A phenylalanine on a strand gives this site its character: an aromatic ring with a serine and a glutamine just before it, then a short polar run containing an arginine. The target is a single-stranded DNA-binding protein from Gammaproteobacteria, one of a family that coats and protects exposed DNA strands. The binder is a 63-residue helical miniprotein. Every structure here, and every effect on binding, is computed from predicted complexes and their interfaces; none is measured.

Target sequence: MSTHFMGEGNIGSDPEVKMFSPNGNQPPRGVMRLNVRFDNPVPTDTGNVDKGGFWANVEIWHRDVEQWARLYQKGMRVMVSGRMVLDEWQDNEGNSRSQFKVQAVRIGILPFRVTQVVLEPAQGQQTPRQSTSQQGAYSKSAGPEGEWDNPVNTGSDGLG
Starting binder: SEEELERMRREVEAAFDEAIRKAPSGEEAERLRKFRSSFRGMAEMLSREILEALLSHLRERAR

Predicted complex (target, then binder):
């Protein structure tokens, strides 16, 4: 049983990862699990009102999830697309349990509270070579004051 | 069909309330309340099939 799902929410716990080796001829794959609080903001005249949020476990299968788990962090906001399913099992006492789960296809990090992003170089490359070697500097304006940056206080008079 | 879905949502809500009332411990009642909160947040997007499965599950637990 599944419902197509797309939602936005915040990661509430550190990622968990499990790695699996299928038959020995295939590369290993893993699953990363996030616990996400999805919200439902509804615009109003005075801002957004959360019409009702919910928690769901989000699972995504990928060979690189160990690396990905170092990128996704508690507190990040994410956008998730995938399928909503009702996950059912029996606990240690034999009681039937169920919980909502998202089988994610994509989990996108939204940049709230992100201050820096550093990408590893493209395969086999370190940095692009600079193509300008001589007079690559932009010329200054011919105008005398060329001040499209802070004309600053002249600060010459001490305290007023 | 939307009326049928809304009726099923009300039935699920009632089944949550019954399962919470019959919970064998405070910890189980609280877990069911969190589950109910999750349901309330997504109820309008759930398919008929998921609503039926959830209703069946909750009634089994309240038994």
């Amino acid at each position: 049983m599944s419902t197509h799902f797309m939602g936005e929410g915040n990661i509430g716990s550190d990622p968990e990862v499990k790695m699996f080796s299928p038959n020995g001829n295939q590369p290993p794959r893993g699953v990363m699990r996030l616990n996400v609080r999805f919200d439902n903001p509804v615009p109003t005249d005075t801002g957004n009102v959360d019409k009702g949020g919910f928690w769901a476990n989000v699972e995504i299968w990928h060979r690189d999830v160990e690396q990905w788990a170092r990128l996704y962090q508690k507190g990040m906001r994410v956008m998730v697309s995938g399928r909503m399913v009702l996950d059912e099992w029996q606990d240690n006492e034999g009681n039937s349990r169920s919980q909502f789960k998202v089988q994610a296809v994509r989990i996108g990090i939204l940049p709230f509270r992100v201050t820096q992003v550093v990408l590893e170089p493209a395969q086999g490359q370190q940095t692009p070579r600079q193509s300008t070697s001589q007079q690559g500097a932009y010329s200054k304006s011919a105008g005398p004051e060329g001040e499209w940056d802070n004309p600053v206080n002249t600060g010459s008079d001490g305290l007023g | 069909s939307e009326e049928e879905l809304e009726r099923m949502r009300r039935e699920v809500e009632a089944a949550f309330d019954e399962a919470i009332r019959k919970a064998p411990s405070g910890e189980e009642a609280e877990r069911l309340r969190k589950f109910r909160s999750s349901f309330r947040g997504m109820a309008e997007m759930l398919s008929r099939e998921i609503l039926e499965a959830l209703l069946s599950h909750l009634r089994e637990r309240a038994r």

The phenylalanine is F100 of the target. In the starting model, F35, S38, F39 and M42 from the binder's helix 2, L46 from the following loop and L54 from helix 3 all pack against it. Around this greasy center lies a polar rim: binder E28 forms a salt bridge with target R97, S38 hydrogen-bonds to the backbone of target W55, H57 hydrogen-bonds to target S98, and R61 hydrogen-bonds to the backbone of target S96. Each mutant below is compared with the running best, which at first is this starting binder.

### Mutant 1: F35->A, E44->L, I50->R

When F35->A, E44->L and I50->R are introduced together, the predicted complex with the target is weaker. In the running best, F35 on helix 2 packs on target S98, Q99 and F100, while E44 and I50 make only marginal contacts. The mutant's modeled placement is too uncertain to read new contacts from. Losing the ring at 35 may contribute, but the three replacements are not separated. The starting binder stays.

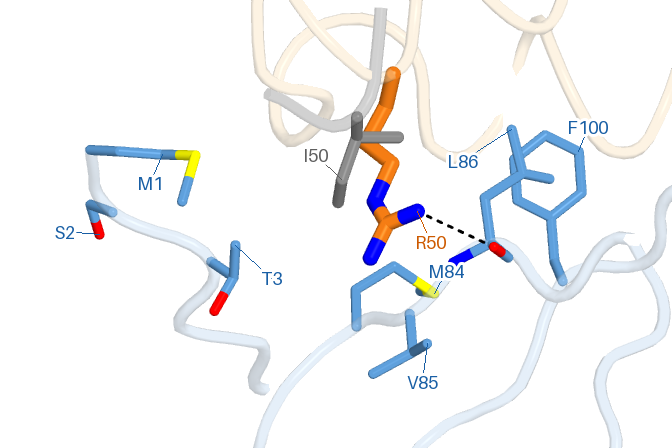
Close-up of I50->R, with the old side chain in gray, the new one in orange and target residues, including T3, M84 and F100, in blue. The close-ups each come from a single predicted structure, whose polar contacts are dashed; the text counts only contacts that most of the models share.

### Mutant 2: M42->A, E44->S, M45->L

M42->A, E44->S and M45->L, all on helix 2, are evaluated together, and the predicted effect on binding is strongly favorable. M42 packs on target F54, M84 and F100; A42 keeps only F54. L45 holds M45's contact with target F5 and adds F54. Position 44 has no steady contact after the change. The contacts alone do not explain so large a gain, and credit cannot be divided. All three replacements are carried forward.

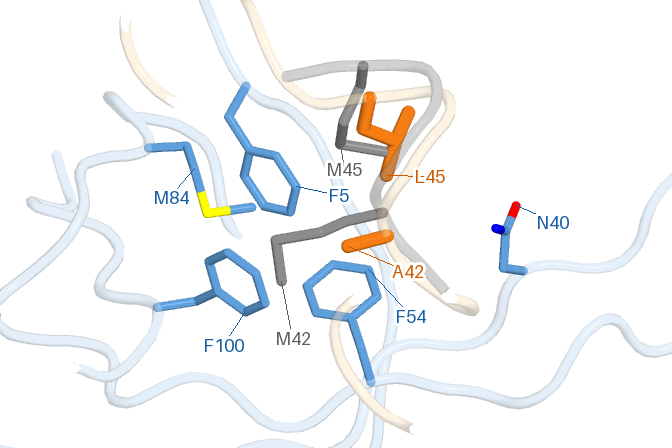
Close-up of M42->A and M45->L with target residues F5, F54, M84 and F100.

### Mutant 3: F35->S, F39->W, S47->A

Evaluated here are F35->S, F39->W and S47->A; this binder is predicted to bind much more weakly than the running best. F35 and F39 both pack on target F100 from helix 2, and S47, in the loop, lightly touches target T3. No reliable new contacts can be read from the model. Serine is small and polar where F35 offers a greasy ring, a plausible part of the loss, though the other two changes are not excluded. None is kept.

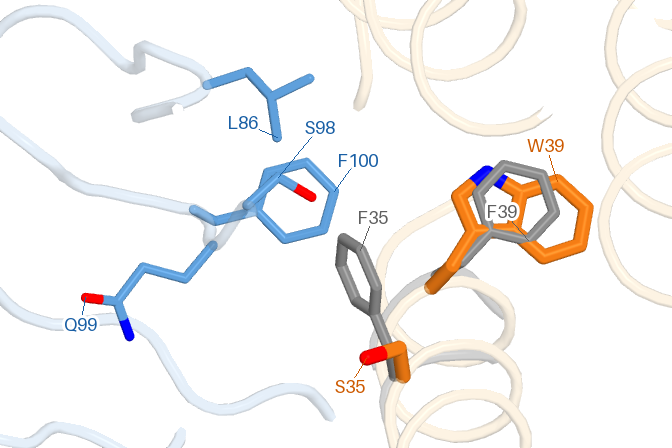
Close-up of F35->S and F39->W with target residues L86, S98, Q99 and F100.

### Mutant 4: R31->W, I50->H

The mutant with R31->W and I50->H should bind the target less tightly than the running best, by prediction. R31, on helix 2, lies against target R97 despite their like charges; W31 has no steady contact. I50, on helix 3, packs on target M84 and V85. The binder now settles in a different pose, where H50 packs on target R29, W61 and H62 and hydrogen-bonds to the backbone of G30. With the whole pose changed, neither replacement can be blamed alone. The running best stands.

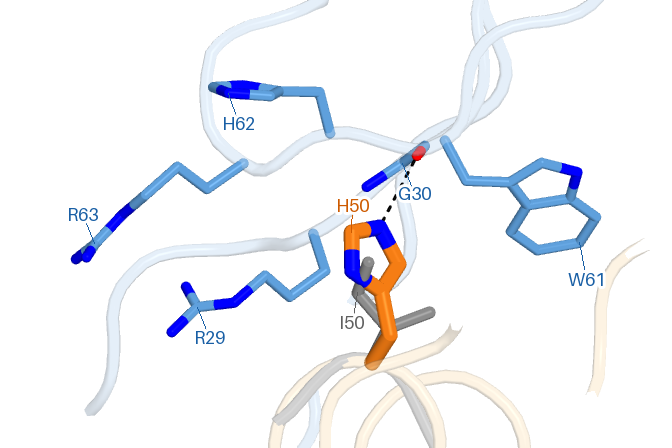
Close-up of I50->H, with the old binder laid onto the new pose, and target residues R29, G30, W61 and H62.

### Mutant 5: F35->L, F39->Y, L54->I

The modeled complex suggests that F35->L, F39->Y and L54->I, versus the running best, greatly loosen binding to the target. All three original side chains pack on target F100, with F35 also reaching S98 and Q99, and L54 reaching L86. The new side chains have no dependable placement. The replacements are conservative in polarity, so a change of shape in a crowded core is a reasonable inference, but which one matters most is unknown. The running best is unchanged.

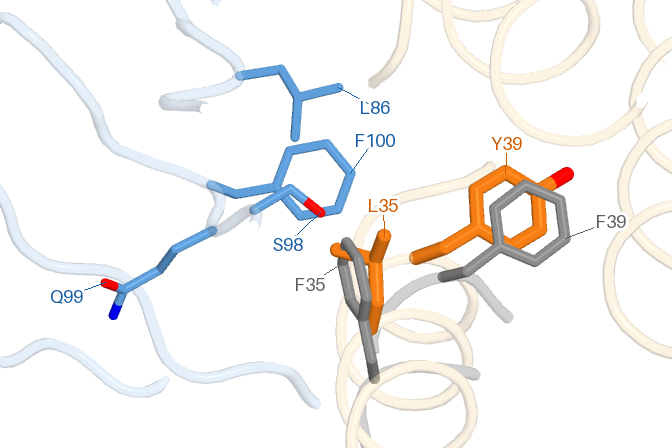
Close-up of F35->L and F39->Y with target residues L86, S98, Q99 and F100.

### Mutant 6: R31->W, F35->M, A42->T

Annotation for R31->W, F35->M and A42->T together: strongly affinity-reducing, as predicted. Before the change, R31 lies against target R97, F35 packs on target S98, Q99 and F100, and A42 packs on target F54. Afterward the model gives no trustworthy contacts for any of them. Methionine is greasy but not aromatic, which may count against it at 35; the combination leaves that unproven. None of the three is carried forward.

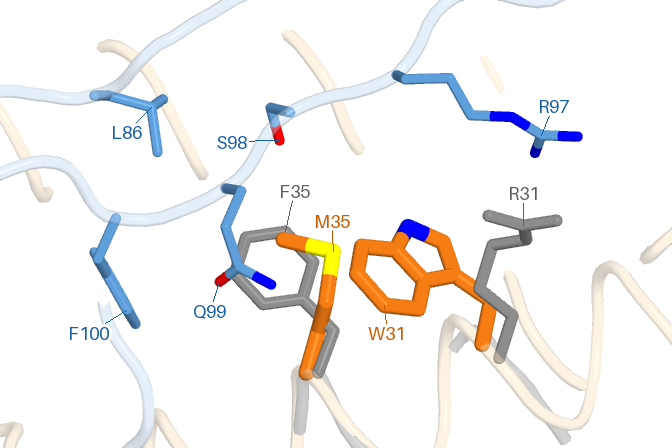
Close-up of F35->M and R31->W, laid onto the earlier design's pose, with target residues R97, S98, Q99 and F100.

### Mutant 7: S38->F, I50->M

When S38->F and I50->M are introduced, the predicted complex with the target is weaker. F38 packs on target F54, M84 and F100 but loses S38's hydrogen bond to the backbone of W55. M50 gives up V85 yet reaches target M1, S2, T3 and F100 while keeping M84, and binder A53 gains M1. Binder F35 loses Q99. More greasy contact does not pay here, possibly because a polar partner is lost at 38. Both replacements are dropped.

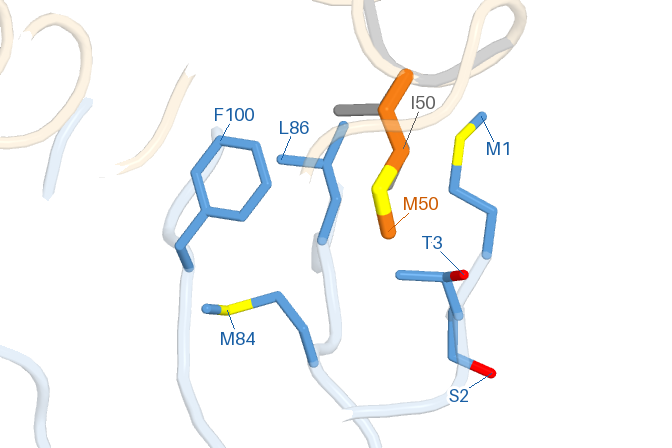
Close-up of I50->M, with the old binder laid onto the new pose, and target residues M1, T3, M84 and F100.

### Mutant 8: A42->Y

A42->Y is evaluated for its effect on binding, and the prediction is strongly unfavorable. A42 sits on helix 2 against target F54. Tyrosine is far larger, and the model no longer places the binder with any certainty. This is a single replacement, so the predicted loss belongs to it; the likely reason is too much bulk for a position that alanine fills. A42 stays.

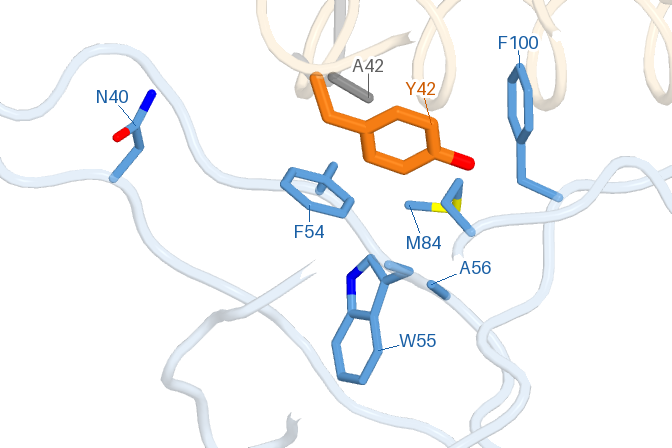
Close-up of A42->Y with target residues F54, W55, M84 and F100.

### Mutant 9: F35->G, L54->F

Evaluated next are F35->G and L54->F; this binder is predicted to bind far more weakly than the running best. Glycine removes the whole side chain that packs on target S98, Q99 and F100. On helix 3, L54 packs on target L86 and F100, and phenylalanine replaces it with a larger ring. The resulting pose is unreliable. Loss of the ring at 35 is a fair suspect, but the pair cannot be untangled. Neither change is kept.

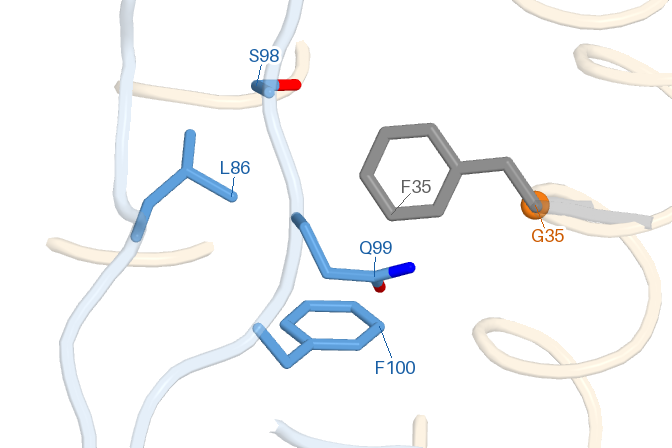
Close-up of F35->G, laid onto the earlier design's pose, with target residues L86, S98, Q99 and F100.

### Mutant 10: S38->N

The S38->N mutant should bind the target more tightly than the running best, by prediction. N38 keeps the packing on target F54 and F100 and the hydrogen bond to the backbone of W55, and adds packing on W55 itself. Elsewhere, binder A53 gains target L86. Asparagine is longer than serine but still polar, so it can plausibly cover more surface without giving up the hydrogen bond. N38 joins the running best.

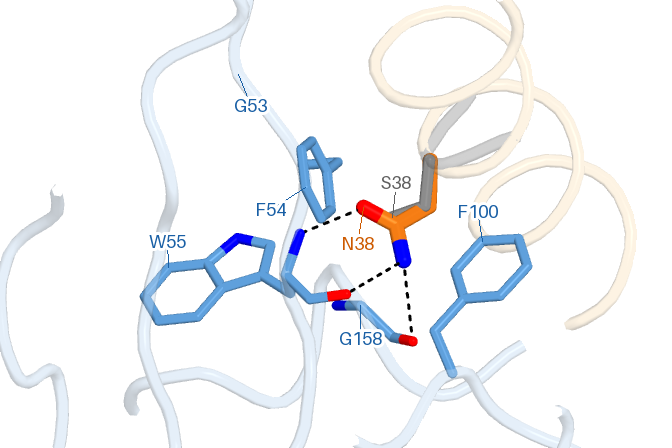
Close-up of S38->N, with the old binder laid onto the new pose, and target residues G53, F54, W55 and F100.

### Mutant 11: A42->R, E49->L

The modeled complex suggests that A42->R and E49->L, versus the running best, greatly loosen binding to the target. A42 packs on target F54 and F100, while E49, at helix 3, only brushes target T3. Neither new side chain is placed reliably. A long, charged arginine facing two phenylalanines is a probable cause, though E49->L may also contribute. The running best keeps A42 and E49.

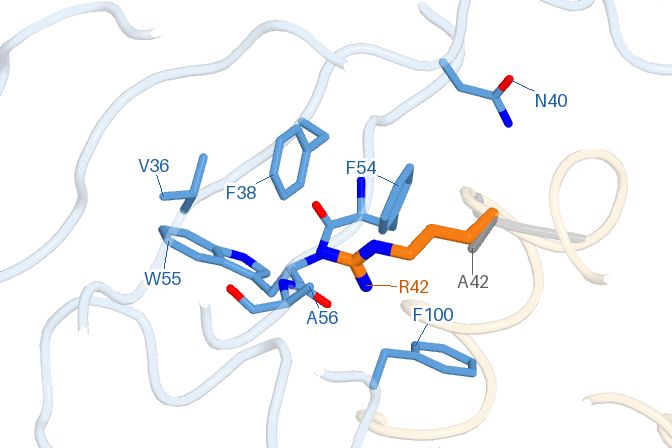
Close-up of A42->R, laid onto the earlier design's pose, with target residues F54, W55 and F100.

### Mutant 12: A42->M

Annotation for A42->M: strongly affinity-reducing, as predicted. This single replacement restores the starting binder's methionine in the new background. M42 packs on target F54 and F100, as A42 does, and adds M84. In exchange, binder I50 loses V85 and A53 loses L86. One inference is that the larger side chain costs neighboring contacts more than it earns. A42 remains.

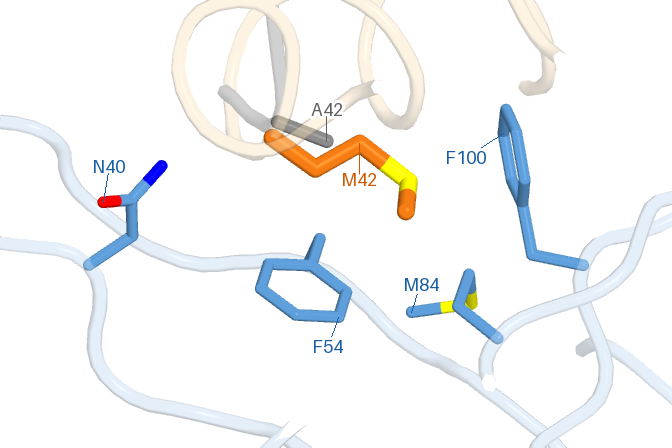
Close-up of A42->M with target residues F54, M84 and F100.

### Mutant 13: E28->H, K34->E

When E28->H and K34->E are introduced, the predicted complex with the target is weaker. Both lie on helix 2. E28 forms a salt bridge with target R97; H28 loses it and only grazes target N95. Position 34 has no steady contact before or after. Losing the negative charge opposite R97 is the likelier reason, although K34->E is not tested separately. The running best retains both original residues.

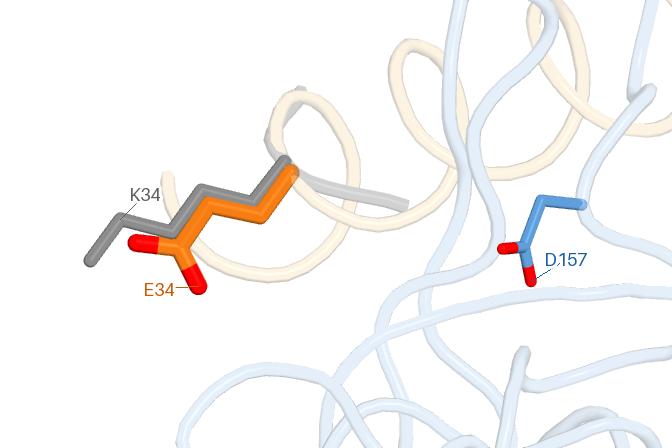
Close-up of K34->E with target residue D157.

### Mutant 14: R31->L, A42->M, R61->W

R31->L, A42->M and R61->W are evaluated together, and the prediction is strongly unfavorable. R31 packs on target R97 and G160, A42 on F54 and F100, and R61, on helix 3, hydrogen-bonds to the backbone of target S96. None of the new contacts can be trusted. A42->M is already predicted to be costly alone, so it may account for much of this loss; the other two remain unjudged. Nothing is carried forward.

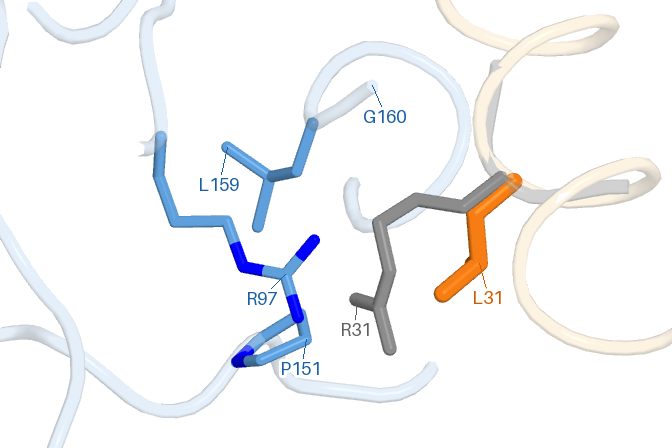
Close-up of R31->L, laid onto the earlier design's pose, with target residues R97, P151, L159 and G160.

### Mutant 15: R31->P

Evaluated alone, R31->P gives a binder predicted to bind more weakly than the running best. R31 packs on target R97 and G160 even though R97 carries the same charge; P31 holds no steady contact. Binder E28 also comes near target E93, a like-charge pairing. Proline fits poorly within a helix, which may add to the lost packing. R31 stays.

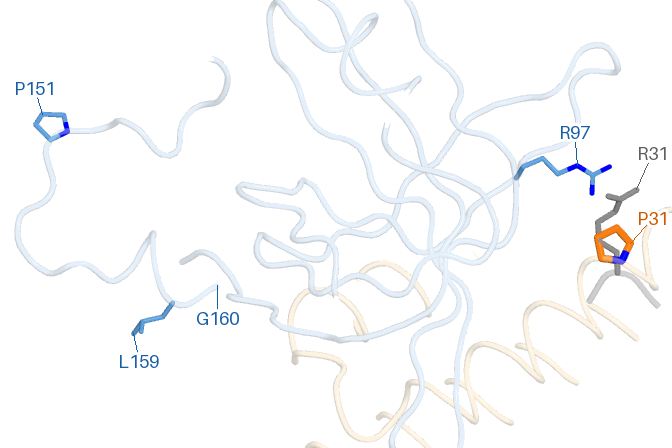
Close-up of R31->P with target residues R97, P151, L159 and G160.

### Mutant 16: L54->W

The L54->W mutant should bind the target much less tightly than the running best, by prediction. L54 packs on target L86 and F100 from helix 3. Tryptophan is also greasy but much larger, and the model offers no dependable arrangement for it. As the only replacement, it carries the predicted loss, and excess size is the simplest inference. L54 is retained.

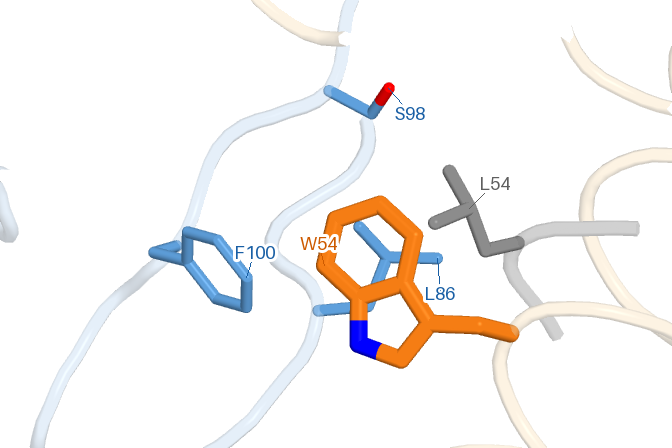
Close-up of L54->W with target residues L86, S98 and F100.

### Mutant 17: F35->W, H57->W

The modeled complex suggests that F35->W and H57->W, versus the running best, tighten binding to the target. W35 keeps S98 and F100, gives up G160, and gains L86, Q99 and a hydrogen bond with S98. On helix 3, W57 keeps its packing on target S96, R97 and S98, adds E88, and exchanges H57's hydrogen bond with S98 for one with S96. Binder F39 and L54 lose F100. Broader aromatic surface may outweigh those losses, but the two tryptophans are not separated. Both are carried forward.

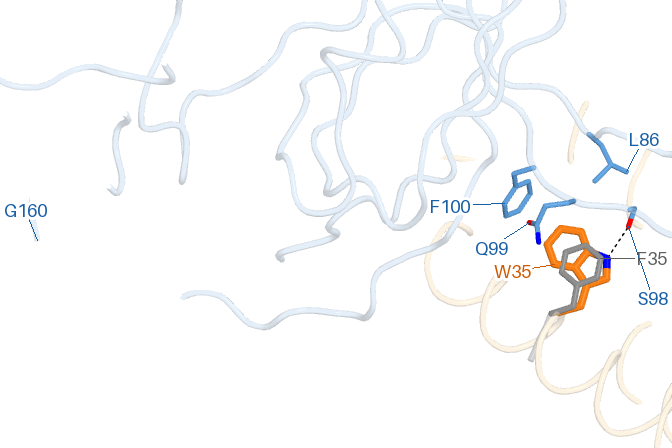
Close-up of F35->W with target residues L86, S98, Q99 and F100.

### Mutant 18: N38->S, S44->T, L46->A

Annotation for N38->S, S44->T and L46->A together: strongly affinity-reducing, as predicted. N38 packs on target F54 and W55 and hydrogen-bonds to both the backbone of W55 and Q99. L46, in the loop, packs on F100; S44 has no steady contact. The new contacts are unresolved. Shortening N38 and trimming greasy L46 both plausibly hurt, with no way to apportion the loss. The running best stands.

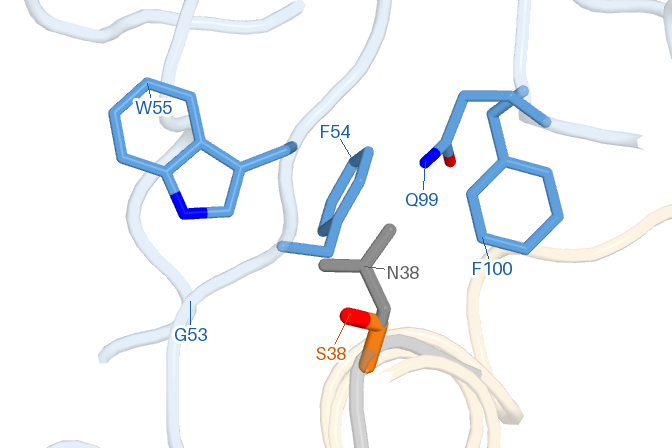
Close-up of N38->S, laid onto the earlier design's pose, with target residues F54, W55, Q99 and F100.

### The resulting binder

The overall best is the binder from mutant 17, with F35->W, S38->N, M42->A, E44->S, M45->L and H57->W relative to the start. It is predicted to bind far more strongly than the starting binder, and its modeled interface is confident.

Final binder: SEEELERMRREVEAAFDEAIRKAPSGEEAERLRKWRSNFRGAASLLSREILEALLSWLRERAR

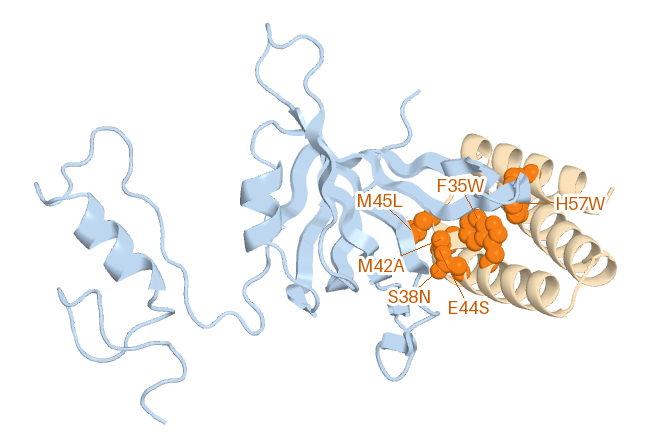
The whole final complex, with the target in pale blue, the binder in pale orange and the side chains that differ from the start as orange spheres.

### What this target wants from a binder

The predictions favor a broad aromatic side chain at 35, against target S98, Q99 and F100. Tryptophan appears in the final binder, while alanine, serine, leucine, methionine and glycine all appear in losing combinations. No change at 35 is tested alone, so this is a consistent pattern rather than proof.

Position 42 favors alanine. Methionine and tyrosine each bring a large predicted loss on their own; threonine and arginine fail only in company. Position 54 favors leucine: tryptophan alone is strongly unfavorable, and isoleucine and phenylalanine occur only in losing combinations. Near F54, L86 and F100, then, greasy character is not enough; size matters too.

Position 38 favors a polar side chain that can hydrogen-bond to the backbone of W55. Asparagine improves on serine by itself, while phenylalanine loses that bond in a weaker pair.

Along the rim, the predictions favor keeping E28 opposite R97, although its loss is tested only alongside K34->E. R31 is worth keeping despite its like charge near R97: proline alone is unfavorable, and tryptophan and leucine appear only in losing combinations. W57 is promising beside E88, S96, R97 and S98, but its share of the gain is unknown. R61 is best left to hold the backbone of S96, again with doubt, since its only replacement comes with others.

At 50, isoleucine persists against M84, with arginine, histidine and methionine all in weaker combinations. The general caution is to avoid bulk at 42 and 54, and not to trade a polar contact for greasy surface simply because the contacts look more numerous.